# Mutating a nanobody against a bacterial quinol monooxygenase

A helical lysine stands out at this site on the target, a bacterial quinol monooxygenase. Its tip is charged, but its long hydrocarbon stem offers a surface for nonpolar side chains. The binder is a 113-residue nanobody. All structures and binding changes here are computed predictions, not measurements.

Target sequence: MMRRVKPAMGALTLAAFMLAVGAGRQARALTVPDKPIVRIAEVEIDPAQIEEYKTYLREEIAASVAREPGVLSLSAVAIAGQPASIRLLEVYASDAAYQAHLRTPHFLKYKQGTADMVRSLRLIETEPVMLCAKGGGSYC

Starting nanobody: QVQLQESGGGLVQPGGSLRLSCAASGTIARIPLLGWYRQAPGKERELVASITSAEITNYAESVEGRFTISRDNVKNTLYLQMNSLKPEDTAMYYCRDIVFNSWGQGTQVTVSS

Modelled complex:
Amino acid sequence: MMRRVKPAMGALTLAAFMLAVGAGRQARALTVPDKPIVRIAEVEIDPAQIEEYKTYLREEIAASVAREPGVLSLSAVAIAGQPASIRLLEVYASDAAYQAHLRTPHFLKYKQGTADMVRSLRLIETEPVMLCAKGGGSYC
Amino acid sequence: QVQLQESGGGLVQPGGSLRLSCAASGTIARIPLLGWYRQAPGKERELVASITSAEITNYAESVEGRFTISRDNVKNTLYLQMNSLKPEDTAMYYCRDIVFNSWGQGTQVTVSS
């Protein structure tokens, strides 16, 4: 016998505060355009660890796209006939979105877990020509 | 992109201490994951310690409790405080920007009886 401490739930009544704003404030009357970050990553992987690397990469991509509104697209392929040569096309909504992505637990888990599998990494800045997919795309 | 340069290595007796520094050519405040690696002769390079931009640390089991990684984002410097040094800690020590895969040149640590 006995007995757990219950969580003390304070009944916080949130008073709905209605502010009539006559200034016609728009949350998006922004003069600063959001410029996407579009990059190609070229990653060369230790041939002995390719399958383990891909497991980390799939988990990171799935989490990033599912949890981060600013990760618009992450696509990863291996070059045909060169399974250790991974190429990614990465699309982020803005630099702020990209910086937030780099601090996420799922991104850091991927980098920590694959650090000794990566033989080289090259990031290529790009200027998008068009980014289209069926079902819509942010920059199609 | 960020250039890294290690210093502070040297010859030390077993049980002694050293502090390694890794100076960066630019800001490290936004580098999400920095680390120290070491390579003993004839061995593969191995992770010793890592630290996130939120200062969350991770250590190799062989050094936990003896080594402390830290970062100074004002001086743009990564540190490794090494206490209770053993002969098996003898190696070339490298700092690394793990996210962007940049390495320093290395600094030698020799623990000799």
């Amino acid at each position: 016998m006995m007995r757990r401490v219950k969580p003390a739930m304070g009944a916080l009544t949130l008073a709905a505060f209605m502010l009539a704003v006559g200034a016609g404030r728009q949350a998006r009357a922004l003069t600063v355009p959001d410029k996407p970050i579009v990059r190609i990553a070229e990653v060369e992987i230790d041939p002995a660890q390719i399958e383990e690397y891909k497991t980390y990469l799939r988990e990171e991509i799935a989490a990033s796209v599912a949890r981060e509104p600013g990760v618009l697209s992450l696509s990863a392929v291996a070059i045909a006939g060169q399974p250790a040569s991974i190429r990614l096309l990465e699309v982020y909504a803005s630099d702020a979105a990209y910086q937030a992505h780099l601090r996420t637990p799922h991104f850091l888990k991927y980098k920590q877990g694959t650090a000794d599998m990566v033989r080289s990494l090259r990031l290529i800045e790009t200027e998008p020509v068009m980014l289209c997919a069926k079902g819509g795309g942010s920059y199609c | 992109q960020v250039q890294l340069q290690e210093s502070g290595g040297g010859l030390v007796q077993p049980g002694g201490s050293l502090r390694l520094s890794c100076a960066a050519s630019g800001t490290i405040a936004r580098i999400p994951l920095l680390g120290w690696y070491r390579q003993a002769p004839g061995k593969e390079r191995e992770l010793v310690a890592s630290i996130t931009s939120a200062e969350i640390t991770n250590y190799a089991e062989s050094v936990e409790g003896r080594f402390t990684i830290s970062r100074d984002n004002v001086k743009n410097t990564l540190y490794l405080q090494m206490n209770s040094l053993k002969p098996e800690d003898t190696a070339m020590y490298y700092c690394r920007d793990i996210v962007f895969n940049s390495w320093g040149q290395g600094t030698q640590v020799t623990v000799s009886s």

Numbering is sequential along each chain, with no antibody scheme. That lysine is the target's Lys111, and at the start the binder's Leu33 and Val99 both rest against it. Each design mutates the baseline, meaning the best nanobody so far.

## Phenylalanine 100 to valine

With this mutation, the baseline remains the better predicted binder. The binder's Phe100, in CDR3, lies against Leu123 on a target strand, whereas the valine design cannot be placed reliably. Valine is hydrophobic too, so the missing ingredient may be the ring's reach or flat shape.

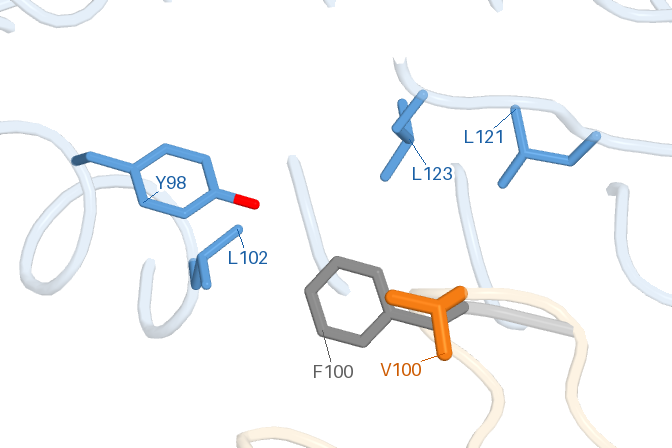
Phenylalanine 100 to valine, with the old side chain gray, the new one orange, and target residues Tyr98, Leu102, Leu121 and Leu123 blue. Here and below, any dashes link polar atoms that lie close in one sampled model; the text follows the consensus of the predictions, so the two can differ.

## Serine 53 to phenylalanine

The verdict is improved predicted binding. In CDR2, Ser53 only grazes the target's Arg103, while phenylalanine lies against both Arg103 and Leu108. The binder's Phe100 also picks up target Leu102. A broad ring plausibly covers the arginine stem and the leucine as a small hydroxyl cannot. Phe53 joins the baseline.

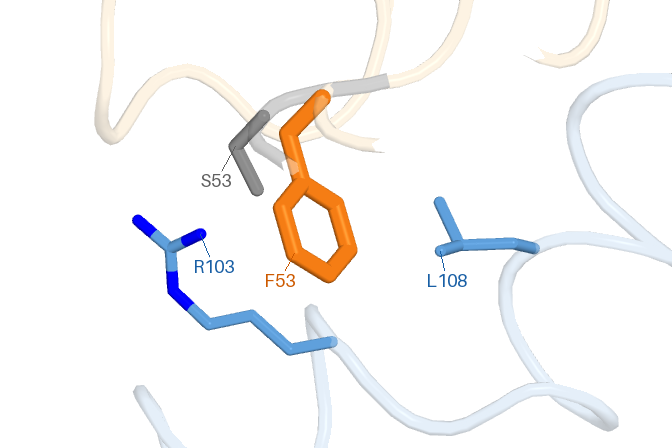
Serine 53 to phenylalanine, beside target Arg103 and Leu108.

## Phenylalanine 100 to tryptophan

Modelled target engagement falls far below the baseline's. The binder's Phe100 now sits against target Tyr98 and Leu102, and tryptophan leaves the complex without a dependable arrangement. Since both a smaller and a larger side chain do worse, this spot seems to select for shape as well as hydrophobicity.

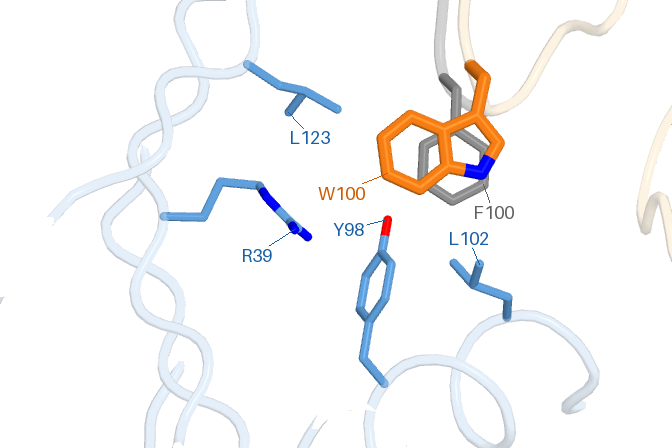
Phenylalanine 100 to tryptophan, with target Arg39, Tyr98, Leu102 and Leu123.

## Alanine 54 to aspartate and isoleucine 56 to threonine

Grafting this CDR2 pair onto the baseline improves its predicted grip. Position 54 has no consistent target contact before or after, and position 56 loses a backbone hydrogen bond to target Gln112. Elsewhere, the binder's Arg30 no longer sits close to the like-charged target Arg103. Less repulsion could help, but the local contacts don't explain the gain, and neither mutation can be credited alone. Both carry forward.

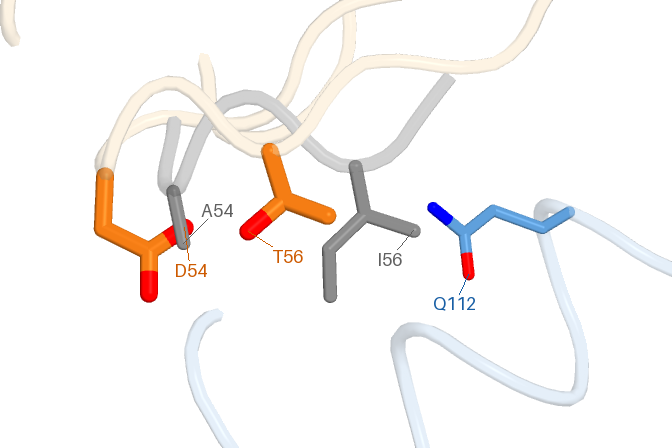
Alanine 54 to aspartate and isoleucine 56 to threonine, with target Gln112.

## Arginine 96 to serine and valine 99 to glutamine

If these CDR3 mutations go in, the baseline is expected to be the far better binder. Arg96 hydrogen bonds to the backbone of target Ala115, while serine finds no lasting partner. Val99 nestles against target Phe107 and Lys111, with a backbone hydrogen bond to the lysine. Glutamine instead bonds to target Tyr98 and touches Leu123, in a different binding orientation. These new contacts apparently fail to replace the old ones, though the blame cannot be divided between the mutations.

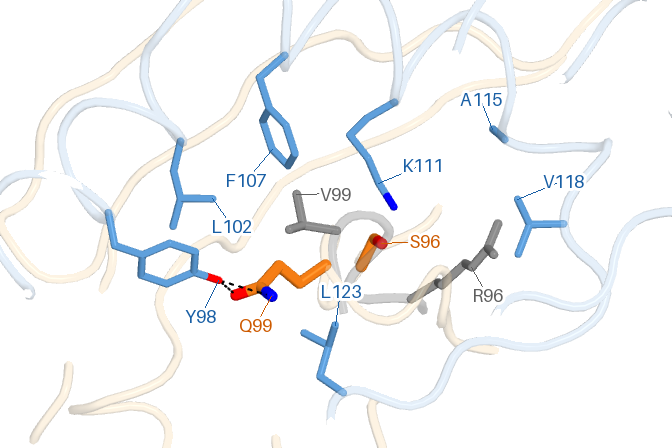
Arginine 96 to serine and valine 99 to glutamine, with target residues including Tyr98, Phe107, Lys111, Ala115 and Leu123.

## Alanine 29 to methionine and valine 99 to methionine

The prediction for this pair is reduced binding. Position 29, in CDR1, just brushes target Arg103 either way. Met99 keeps target Phe107 and Lys111 and reaches Leu102, but loses the backbone bond to Lys111.

The nanobody shifts, gaining contacts with target Arg103, Gln112 and Asp116, while its Pro32, Arg96 and Phe100 let go of target Leu102, Ala115 and Leu123, respectively. The longer side chain at 99 may displace its neighbors, but this design doesn't isolate it.

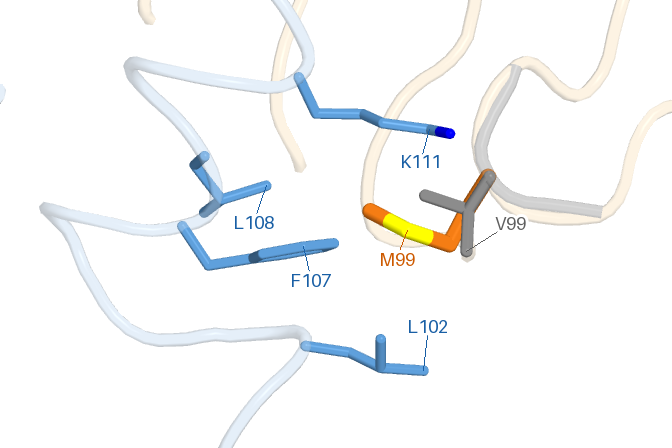
Valine 99 to methionine, with the old binder overlaid on the new pose near target Leu102, Phe107, Leu108 and Lys111.

## Leucine 33 to alanine

Computed engagement drops relative to the baseline. Leu33, in CDR1, leans on target Lys111 and Gln112, whereas alanine merely skims Leu108 and the nanobody moves. Leucine probably covers the carbon stems of those polar residues, which a methyl group is too short to do.

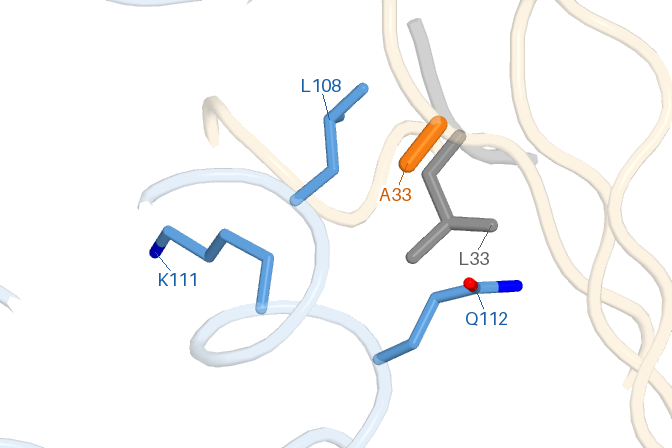
Leucine 33 to alanine, facing target Leu108, Lys111 and Gln112.

## Leucine 33 to methionine and phenylalanine 53 to isoleucine

Together these mutations greatly loosen the predicted grip. Met33 retains target Lys111 and Gln112 and adds Leu108, while Ile53 gives up Leu108 and keeps Arg103. The binder shifts, and its Arg96 loses the bond to target Ala115. Both replacements are hydrophobic, which suggests a problem of shape at one position or both.

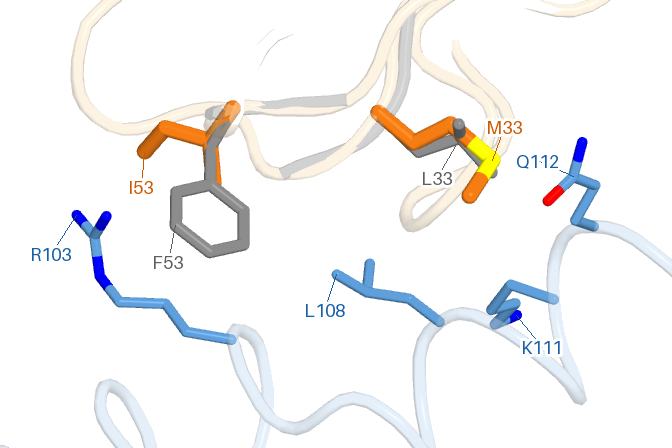
Leucine 33 to methionine and phenylalanine 53 to isoleucine, with the old binder overlaid on the new pose near target Arg103, Leu108, Lys111 and Gln112.

## Asparagine 58 to leucine

With this mutation, the baseline is outperformed in predicted binding. Asn58, in CDR2, has no stable partner, but leucine settles against target Gln112, plausibly covering more of its nonpolar stem.

Elsewhere, the binder's Arg30 gains a backbone hydrogen bond to target Arg103. In the framework, Tyr37 bonds to the backbone of target Ala115 and Leu47 meets target Asp116. In exchange, the binder loses its bonds from Arg96 to target Ala115 and from Val99 to target Lys111, and Phe100 leaves target Leu123. The benefit may come from this whole rearrangement. Leu58 is kept.

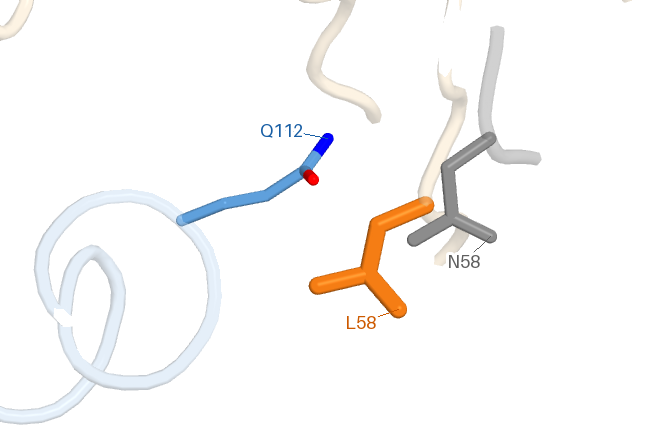
Asparagine 58 to leucine, beside target Gln112.

## Leucine 33 to alanine and valine 99 to isoleucine

The computed verdict is weaker binding. Ala33 again trades target Lys111 and Gln112 for a faint touch on Leu108. Val99 now rests on target Leu102 and Phe107, and isoleucine adds Lys111. The binder's Thr52 gains target Gln112, while Arg30 loses its bond to target Arg103. Alanine is the likelier culprit, since it did worse alone on an earlier baseline.

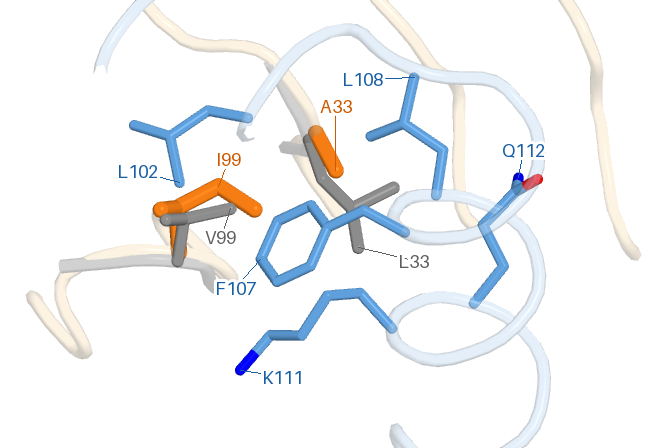
Leucine 33 to alanine and valine 99 to isoleucine, with target Leu102, Phe107, Leu108, Lys111 and Gln112.

## Leucine 33 to asparagine

Predicted engagement is sharply reduced. Where leucine lay against target Lys111 and Gln112, asparagine yields no trustworthy complex to inspect. It is close to leucine in size but polar, so this position appears to need nonpolar surface even though its partners have polar tips.

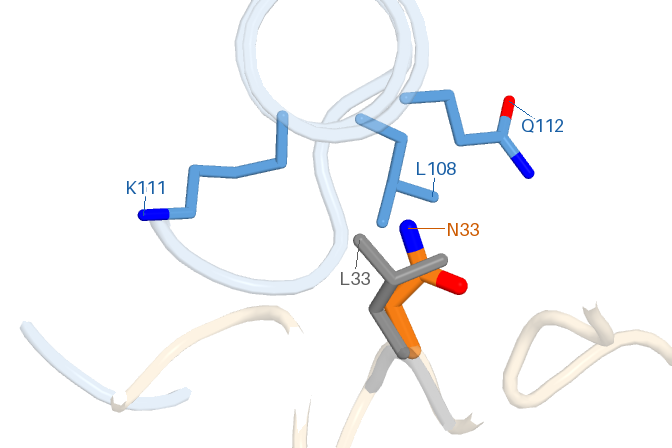
Leucine 33 to asparagine, near target Leu108, Lys111 and Gln112.

## Arginine 30 to aspartate

Putting this CDR1 charge reversal into the baseline leaves the modelled grip about the same. Either residue hydrogen bonds to target Arg103 through its own backbone, which probably explains why the side chain matters so little. Arg30 stays.

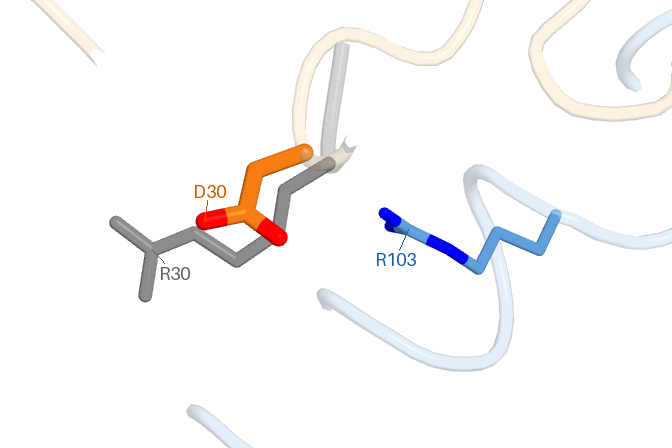
Arginine 30 to aspartate, beside target Arg103.

## Valine 99 to isoleucine

With this mutation alone, the baseline is roughly matched in predicted binding. Isoleucine keeps target Leu102 and Phe107 and adds Lys111, without evident benefit. A similar branched hydrophobe seems to be tolerated, which further implicates Ala33 in the earlier pairing. Val99 stays.

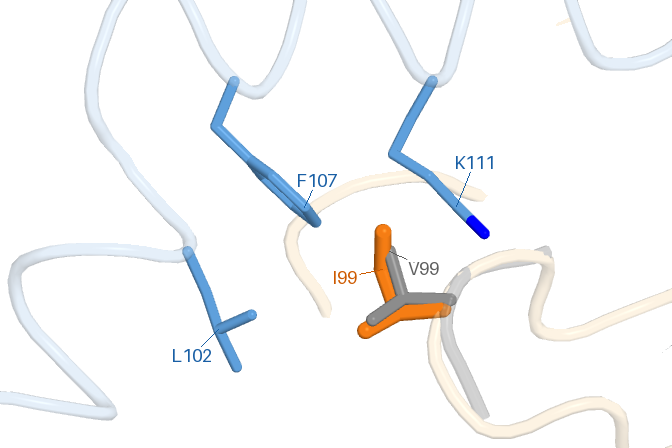
Valine 99 to isoleucine, with target Leu102, Phe107 and Lys111.

## Threonine 52 to isoleucine and phenylalanine 100 to methionine

The verdict here is reduced predicted binding. In CDR2, Ile52 keeps threonine's contact with target Leu108 and adds Gln112. Met100 makes no persistent contact, where the ring had met target Tyr98 and Leu102. The binder shifts, its Phe53 leaves target Leu108, and its Tyr37 and Asn101 lose their bonds to the backbone of target Ala115 and Leu121. Losing the ring is a plausible cause given the other mutations at 100, but Ile52 may contribute.

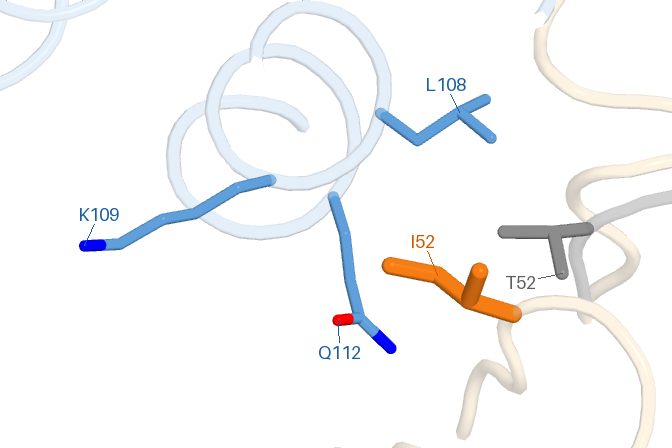
Threonine 52 to isoleucine, with target Leu108, Lys109 and Gln112.

## Leucine 33 to tyrosine and isoleucine 98 to phenylalanine

Expected engagement is far poorer than the baseline's. Tyr33 still meets target Lys111 and Gln112, but Phe98, in CDR3, keeps only Ala115 where isoleucine also touched Lys111.

In the shifted complex, the binder's Arg30 swaps its bond to target Arg103 for a salt bridge with Asp95 and contact with Gln99. The binder's Tyr37 switches from target Ala115 to Asp116, which its Leu47 no longer touches. One or both rings may be too bulky here, and the new salt bridge doesn't appear to compensate.

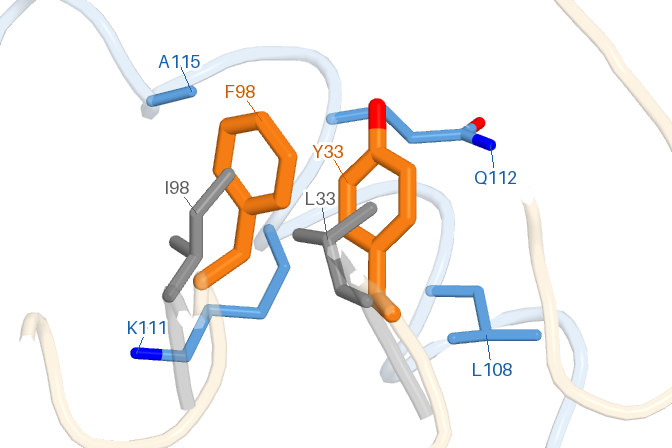
Leucine 33 to tyrosine and isoleucine 98 to phenylalanine, with target Leu108, Lys111, Gln112 and Ala115.

## The resulting nanobody and what the target wants

The best design combines serine 53 to phenylalanine, alanine 54 to aspartate, isoleucine 56 to threonine and asparagine 58 to leucine. It is predicted to bind far better than the start, with a confidently modelled interface.

Final sequence: QVQLQESGGGLVQPGGSLRLSCAASGTIARIPLLGWYRQAPGKERELVASITFDETTLYAESVEGRFTISRDNVKNTLYLQMNSLKPEDTAMYYCRDIVFNSWGQGTQVTVSS

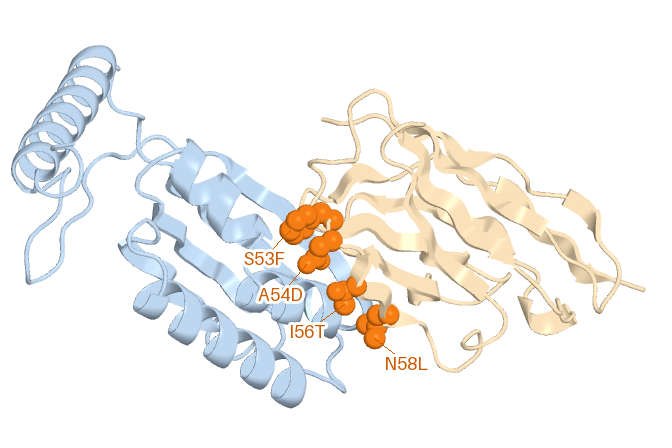
The whole final complex, with the target pale blue, the binder pale orange, and side chains that differ from the start as orange spheres.

The predictions favor well-fitted nonpolar side chains against the target's helices, including the stems of polar residues. On the binder, that means leucine at 33 against target Lys111 and Gln112, phenylalanine at 53 against Arg103 and Leu108, and leucine at 58 against Gln112. In CDR3 they favor valine or isoleucine at 99 against target Leu102 and Phe107, and phenylalanine at 100 against Tyr98 and Leu102. The binder's Ile98 covers target Lys111 and Ala115, though it is never mutated alone.

Hydrogen bonds complete the modelled interface, including those from the binder's Tyr37 and Asn101 to the target backbone and from the CDR1 backbone to target Arg103, where binder position 30 accepts either charge. The binder's Ser50 also bonds to target Gln112, as does the Thr56 backbone in the final complex. Asp54 and Thr56 are supported only as a pair.

The predictions argue against shrinking Leu33 or making it polar, and against replacing Phe100 with valine or tryptophan. Be wary, too, of combinations that add contacts while displacing the nanobody from those it already has.